# Fitting a nanobody to the pocket of a peptidylprolyl isomerase

A hydrophobic pocket with a charged rim poses an awkward chemical problem. A binder must bury nonpolar side chains of suitable shape without cutting polar groups off from water or hydrogen-bond partners. The target here, a peptidylprolyl isomerase, offers such a site: aromatic and aliphatic residues bordered by charges and a proline-rich loop.

Target sequence: MGVTVETLSPGDGVSFPRKGDTVQMHYVGTLKADGSKFDSSRDRNKPFVTQIGVGKVIRGWDEGVPQLSLGQKAILTCTPDYAYGAGGYPPVIPPNSTLCFEVELLKIN

Starting nanobody: QLQLVESGGGLVQAGGSMRLSCAASRNIDDLYFGWHRQAPGKQRELVAKIAPDLTIYADSVKGRFTISRDNTKNTVYLQMNSLKVEDTAVYYCAAKHILAVHYYWGQGTQVTVSS

Folding the sequences together gives this model.
């Protein structure tokens, strides 16, 4: 399955990140299994900035974030193989975890 | 880009103490840090990990080592007490954002524990 995108609030519908673009994002990450939060840029009041589509972040983001237009809020649901796989990221993310990210695309480049 | 610089290593007698520092080139509030070590002829192993809200230790160092962070100084520490000869290794600081695929690594600092 990989990653799915569920829109919470539409973006501009025209400005989409391309491979190699730098994006600024807010996110709240939760474990799908129990809804527990493992990380949040909103709690730090500091957007996460990364290059997208180039293997710098988990595959679910590399493939899911380009589906968002500028300003969009969405839930990205990432299967383990698009996140941290069988190994997880102990102790924060257990093995074989499906992750949900409530994201907002704040800026492209 | 993130640069990590370790310091504080050296020679110490068994039973002694030593404090390692890892200075980061940027704000560290959203980063996970780990201290790893590699003894001669062995694979690199995790010693301690510190997240924004959590610490973890390898069984071999529990009760002897303490990892801590000072976000105002962008620095992570490893306090090593009751040192043993088998703690001799190059100690590496590593950091990453949880969403990132790859760790950033320091160059390492040698810790040598003599009997």
């Amino acid at each position: 399955m990989g990653v799915t995108v569920e829109t919470l609030s539409p973006g501009d519908g025209v400005s989409f990140p391309r491979k190699g673009d730098t994006v600024q994002m807010h996110y709240v990450g939760t474990l799908k299994a129990d809804g527990s939060k493992f990380d949040s840029s909103r709690d730090r009041n500091k957007p996460f900035v990364t290059q997208i589509g180039v293997g710098k972040v988990i595959r679910g983001w590399d493939e899911g974030v380009p589906q968002l237009s500028l300003g969009q809020k969405a839930i990205l649901t990432c299967t383990p193989d698009y996140a941290y796989g069988a190994g997880g990221y102990p102790p924060v993310i257990p093995p074989n975890s499906t992750l949900c990210f409530e994201v907002e695309l704040l800026k492209i480049n | 880009q993130l640069q990590l610089v370790e310091s504080g290593g050296g020679l110490v007698q068994a039973g002694g103490s030593m404090r390692l520092s890892c200075a980061a080139s940027r704000n560290i509030d959203d980063l996970y840090f780990g201290w790893h070590r590699q003894a001669p002829g062995k694979q690199r192993e995790l010693v301690a990990k510190i997240a924004p809200d959590l610490t973890i230790y390898a069984d071999s160092v529990k009760g002897r080592f303490t990892i801590s962070r000072d976000n105002t100084k962008n620095t992570v520490y490893l306090q090593m007490n009751s040192l043993k000869v088998e703690d001799t290794a190059v100690y590496y600081c590593a950091a990453k954002h949880i969403l990132a695929v790859h760790y950033y690594w320091g160059q390492g600092t040698q810790v040598t524990v003599s009997s």

All structures and outcomes here are computational predictions, untested by experiment. Residues are numbered sequentially along each chain, without an antibody numbering scheme.

The nanobody begins with I98 and L99 of its CDR3 loop among the target's aromatic residues. CDR2 lies against target P90 and P91, while CDR1 reaches target R44, K46 and Y89. Each candidate is made from, and compared with, the working design, meaning the best one so far.

## 1. I98D + L99I

Binder I98 touches target F38, D39, Y89 and I93, while L99 nestles among target Y27, F48, I58, W61 and F101. Predicted binding is far weaker, and the nanobody cannot be placed reliably. Burying a charged aspartate is a likely cost, though the replacements are not tested separately.

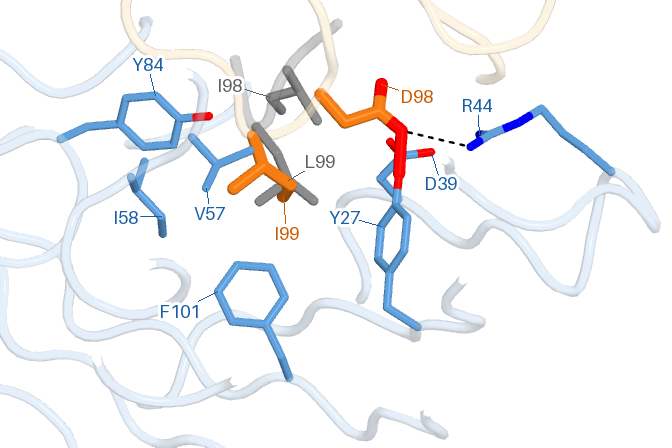
I98D and L99I near target Y27, D39, Y84 and F101, with old side chains in gray, new ones in orange and target residues in blue. Each close-up shows one of several predicted models, with close polar atoms joined by dashes; the text counts only contacts that most of the models share.

## 2. A100V + H102L

Binder A100 only grazes target K56 and V57, as H102 does G55. The pair leaves predicted binding essentially unchanged and is not kept. V100 reaches target F48, L102 finds no consistent partner, and hydrogen bonds elsewhere are both gained and lost. These shifts may offset one another.

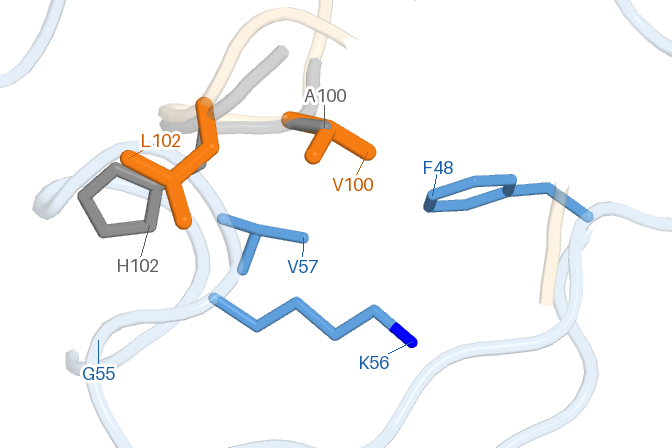
A100V and H102L beside target F48, G55, K56 and V57.

## 3. L54V

In CDR2, L54 rests against target P91. Shortening it to valine makes no appreciable difference to predicted binding, so leucine stays. Valine still reaches P91, which suggests that either aliphatic side chain can cover this ring.

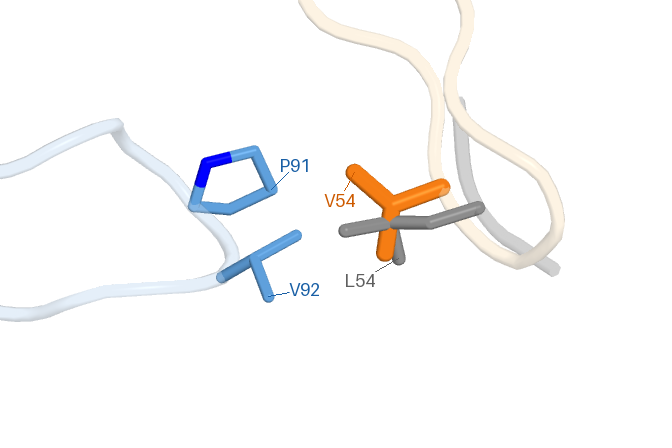
L54V next to target P91 and V92.

## 4. H97Y + I98N

Binder H97 hydrogen-bonds to target Y27 and lies against Y27 and F48, next to I98 in its largely nonpolar niche. These replacements are predicted to destabilize the complex severely. No trustworthy arrangement emerges, so the cause is uncertain: tyrosine may be too bulky, and asparagine too polar.

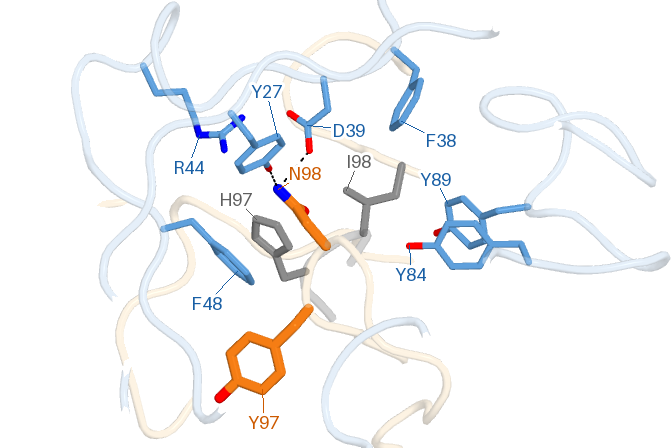
H97Y and I98N with target Y27, F38, F48 and Y89.

## 5. I98V + L99F

This candidate shrinks binder I98, beside target F38, and enlarges L99, beside target W61. Predicted binding is sharply reduced, and the geometry is too uncertain to assign contacts. Valine could leave a gap while the rigid phenylalanine ring crowds the pocket.

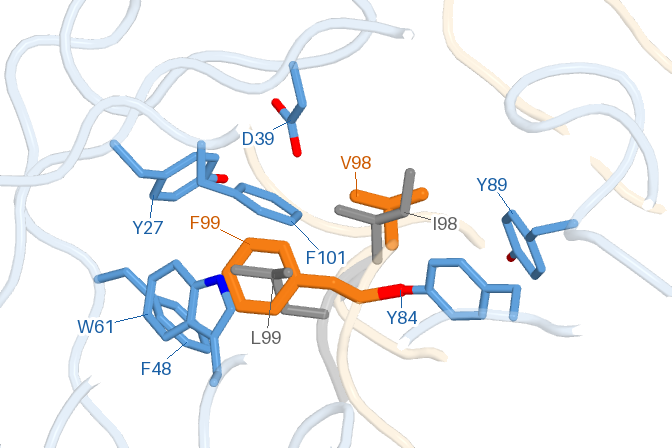
I98V and L99F among target Y27, F48, W61 and Y89.

## 6. I56V + L99Y

Binder I56 contacts target P91, and L99 occupies the aromatic pocket. Much weaker predicted binding follows, with no dependable placement of the nanobody. Tyrosine's bulk and hydroxyl seem the likelier trouble, although I56V may contribute.

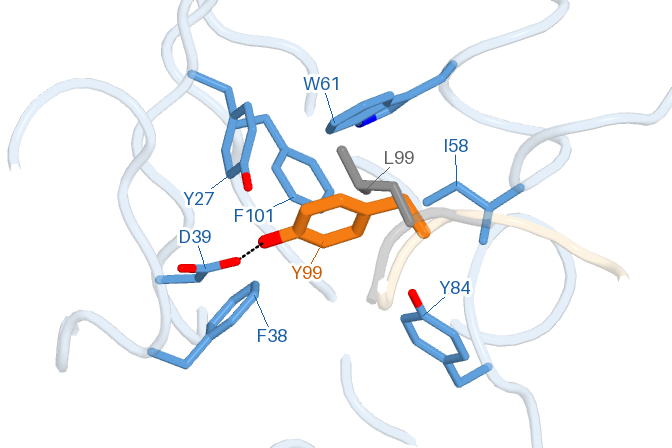
L99Y amid target Y27, I58, W61 and F101.

## 7. Y32N + I56F

Binder Y32 leans on target Y89 and V92, and I56 on P91. Predicted binding is stronger, and this becomes the working design. N32 keeps the contact with Y89, F56 covers P91, and binder I98 now reaches V92. A smaller residue at 32 may let the target loop settle closer, or the new ring may suit proline better.

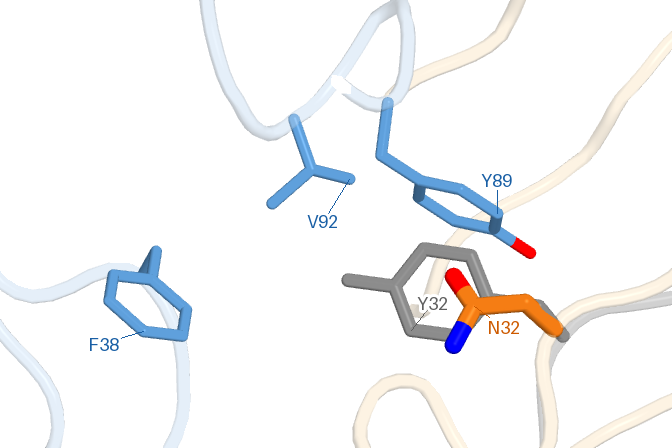
Y32N alongside target F38, Y89 and V92.

## 8. F56Y

Binder F56, which sits against target P91, gains a hydroxyl. Predicted binding stays about level, and the working design retains phenylalanine. Y56 touches both P90 and P91, and binder K49 adds contacts with target Y89 and P91. The extra contacts do not explain the flat result.

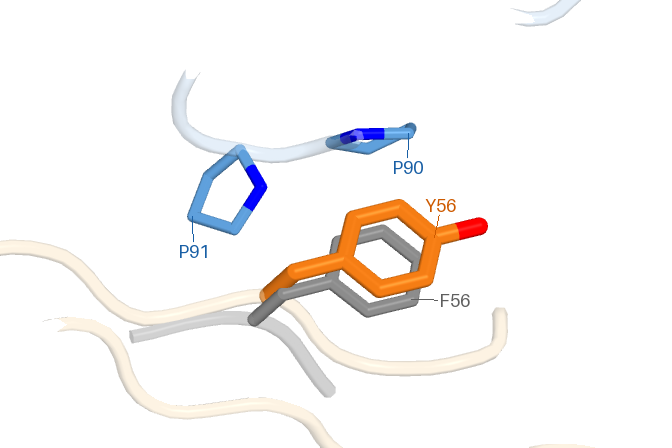
F56Y by target P90 and P91.

## 9. I98V + Y103F

Binder I98 now touches target F38, D39, Y89, V92 and I93, while Y103 hydrogen-bonds to Y89. Trimming both is predicted to destabilize the complex. V98 keeps the backbone hydrogen bond to target Y84 but loses F38, V92 and I93. F103, lacking the hydroxyl, only brushes Y89. Either loss could be responsible.

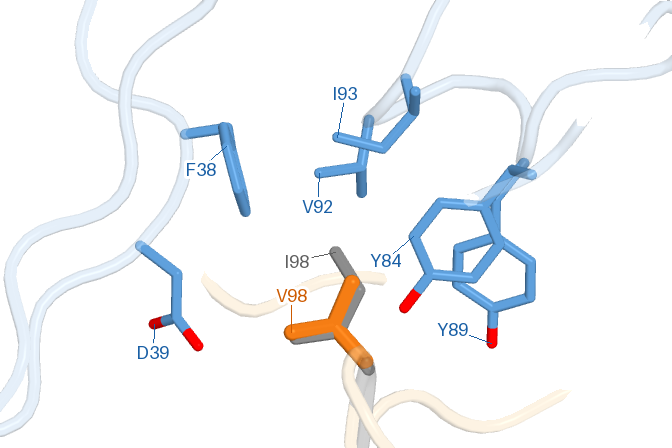
I98V with target F38, Y84, Y89, V92 and I93.

## 10. P52F

Binder P52 makes no lasting contact with the target. With phenylalanine there, predicted binding is improved, and the replacement is carried forward. F52 reaches target D39 and V92. The newly covered surface apparently outweighs the losses elsewhere: binder I98 slips away from D39 and I93, and Y103 gives up its hydrogen bond to target Y89.

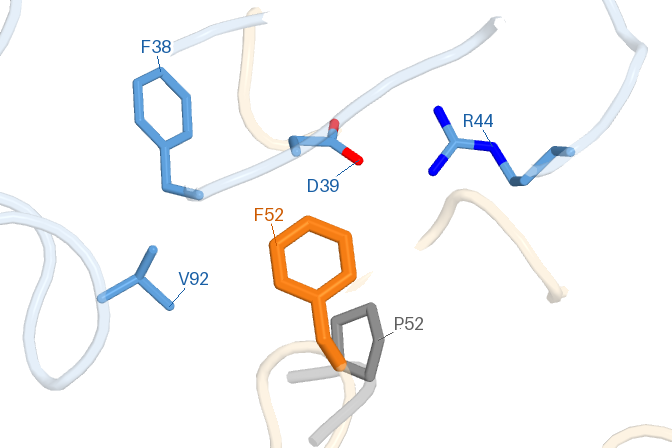
P52F near target F38, D39, R44 and V92.

## 11. F56L + K96N

Binder F56 meets target P91, and K96 lies along target Y89. Together the replacements are predicted to stabilize the complex, and both join the working design. L56 spans P90 and P91, and N96 hydrogen-bonds to Y89. Binder K49 also settles against P90, while I98 regains target I93. The benefit may come from a closer fit to the prolines, the new hydrogen bond, or both.

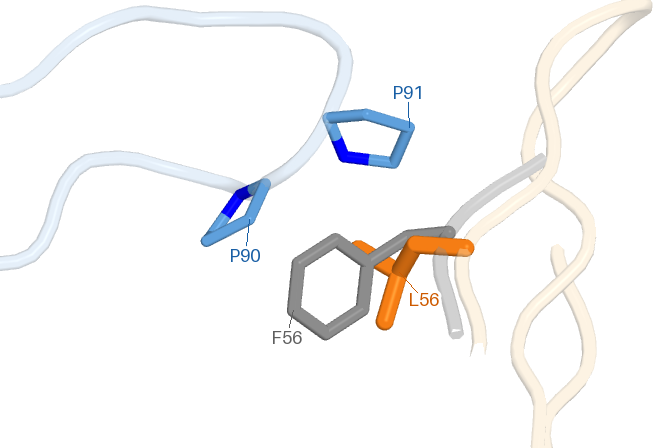
F56L beside target P90 and P91.

## 12. I98M + L99I

Binder I98 contacts target F38, Y89, V92 and I93, with L99 still in the aromatic pocket. Predicted binding is about the same, so the working design stands. M98 trades target V92 for D39 and Y84, I99 trades side-chain contact with target I58 for V57, and both keep their backbone hydrogen bonds. The pocket seems to accept this pair because it preserves nonpolar character and approximate volume.

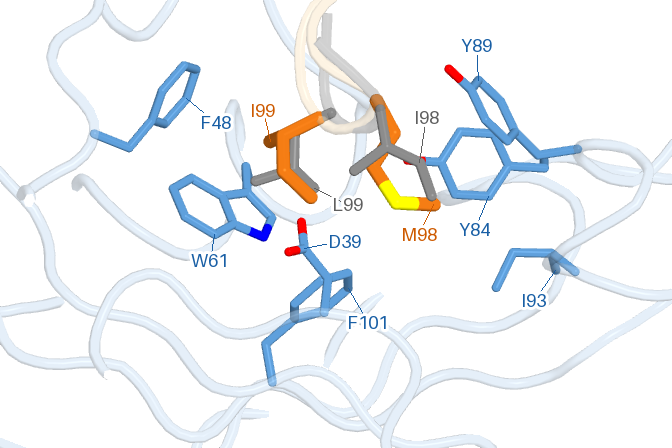
I98M and L99I among target D39, F48, W61, Y84 and Y89.

## 13. H97N

The ring of binder H97 touches target Y27 and F48 and hydrogen-bonds to Y27. Swapping it for an amide weakens predicted binding. N97 retains only F48, so the lost interactions with Y27 are the probable cause, even though binder I98 picks up target D39.

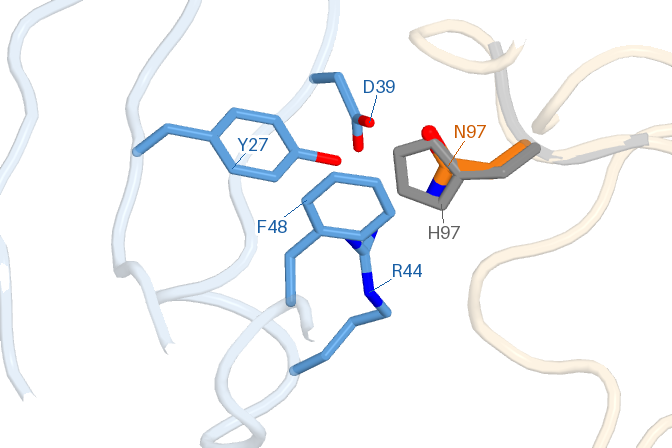
H97N with target Y27, D39, R44 and F48.

## 14. F52L + L54F

Binder F52 covers target D39 and V92, and L54 now touches P91 and V92. When they exchange side chains, predicted binding is reduced. L52 keeps the same partners, F54 loses V92, and binder N27 gains a hydrogen bond to target K46. Leucine may cover less surface at 52, or the ring may fit poorly at 54.

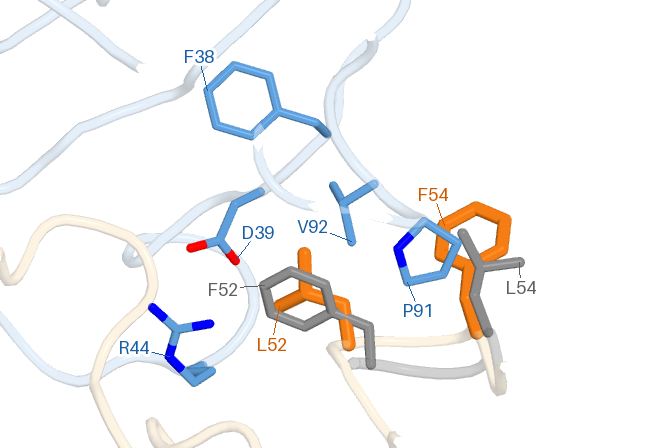
F52L and L54F near target D39, P91 and V92.

## 15. L56D + L99I

Binder L56 lies across target P90 and P91, and L99 contacts target I58 and the surrounding aromatics. Predicted binding is weaker. D56 touches only P91, and I99 again shifts from I58 to V57. Since L99I is tolerated alongside I98M, suspicion falls on placing a carboxylate against nonpolar proline rings, though this candidate does not isolate it.

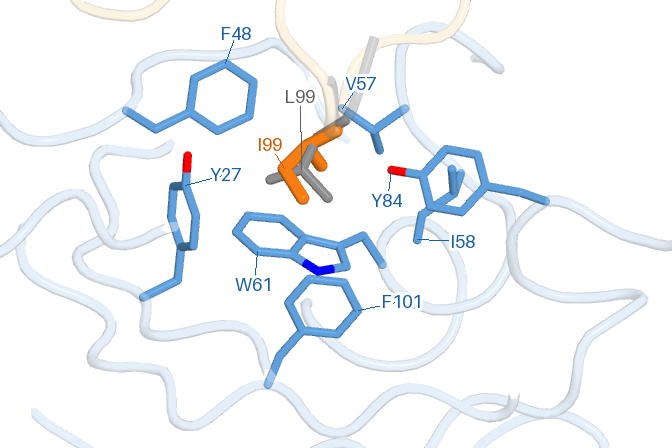
L99I surrounded by target Y27, F48, V57, I58 and W61.

## 16. I98R + V101F

Binder I98 sits between target F38 and the proline-rich loop. V101 touches target K56 and V57, forming a backbone hydrogen bond with K56. The replacements are predicted to destabilize the complex greatly, and the nanobody shifts position.

R98 forms a salt bridge with target D39 but also approaches the positive R44, while the binder's new F101 moves to target Y84. CDR2 loses contacts with the prolines. The new interactions, including a salt bridge from binder D29 to target K46, apparently cannot repay the lost packing and backbone bonds.

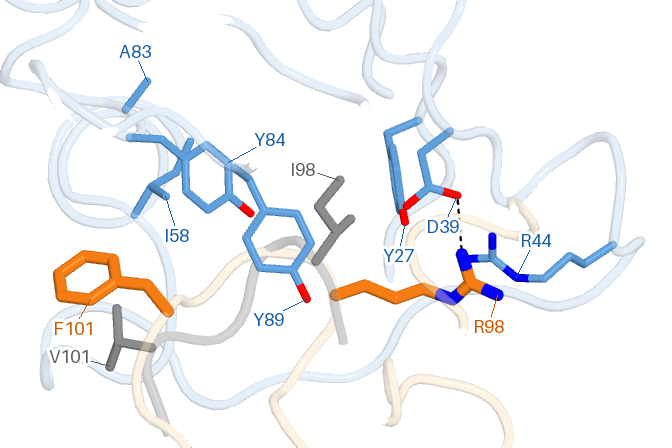
I98R and V101F with target D39, R44, Y84 and Y89.

## 17. N32V + I98V

In the working design, N32 both touches and hydrogen-bonds to target Y89, and I98 reaches target F38, Y89, V92 and I93. Valine at both positions reduces predicted binding. V32 loses the hydrogen bond, V98 loses V92 and I93, and binder F52 and L54 also part from V92. A looser hold on the whole loop is a plausible explanation.

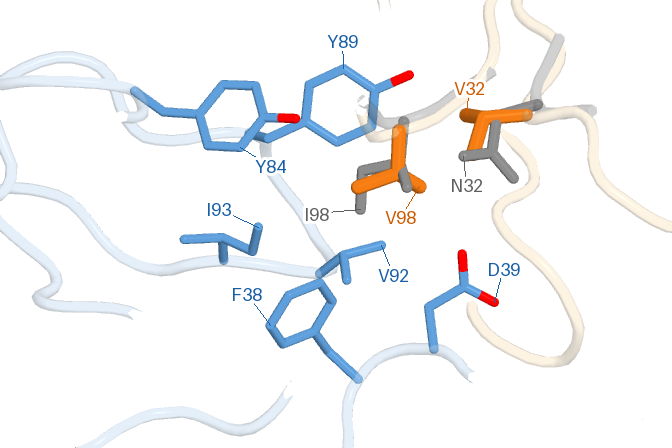
N32V and I98V near target F38, Y89, V92 and I93.

## What this target wants from a binder

The best design overall is candidate 11, which carries Y32N + P52F + I56L + K96N relative to the start. Its predicted binding is far stronger than the starting nanobody's, and its interface is modelled with confidence.

Final sequence: QLQLVESGGGLVQAGGSMRLSCAASRNIDDLNFGWHRQAPGKQRELVAKIAFDLTLYADSVKGRFTISRDNTKNTVYLQMNSLKVEDTAVYYCAANHILAVHYYWGQGTQVTVSS

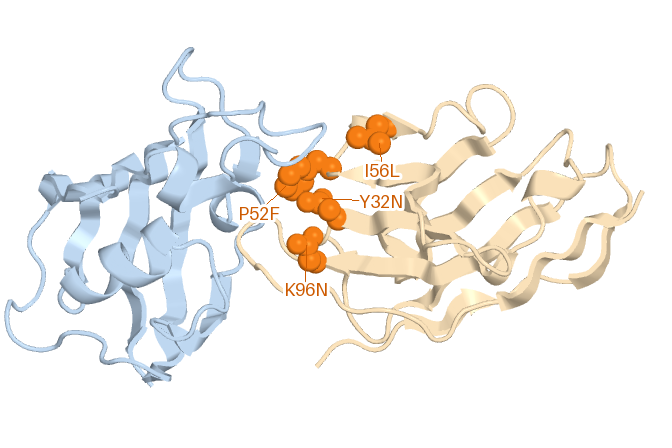
The whole final complex, with the target in pale blue, the binder in pale orange and side chains that differ from the start as orange spheres.

The predictions favor a CDR3 anchor with medium-sized, nonpolar side chains at binder positions 98 and 99. Isoleucine followed by leucine serves, and methionine followed by isoleucine does about as well. Histidine is preferred at 97, where it engages target Y27. Backbone hydrogen bonds from binder 98, 99 and 101 to target Y84, I58 and K56 complete the anchor.

The predicted gains arise around that anchor, along the target loop from Y89 to V92. Phenylalanine at binder 52 has the clearest support, because it helps on its own. The best design also places leucines at 54 and 56 against the proline-rich stretch and asparagines at 32 and 96 within hydrogen-bonding reach of Y89, although the replacements at 32, 56 and 96 show their benefit only in pairs.

The predictions disfavor candidates with charged, polar or undersized residues at binder 98, aromatic rings at 99, or aspartate at 56, all on the evidence of paired replacements. They favor keeping the pocket snugly filled with nonpolar side chains while extending the binder's hold on the neighboring loop.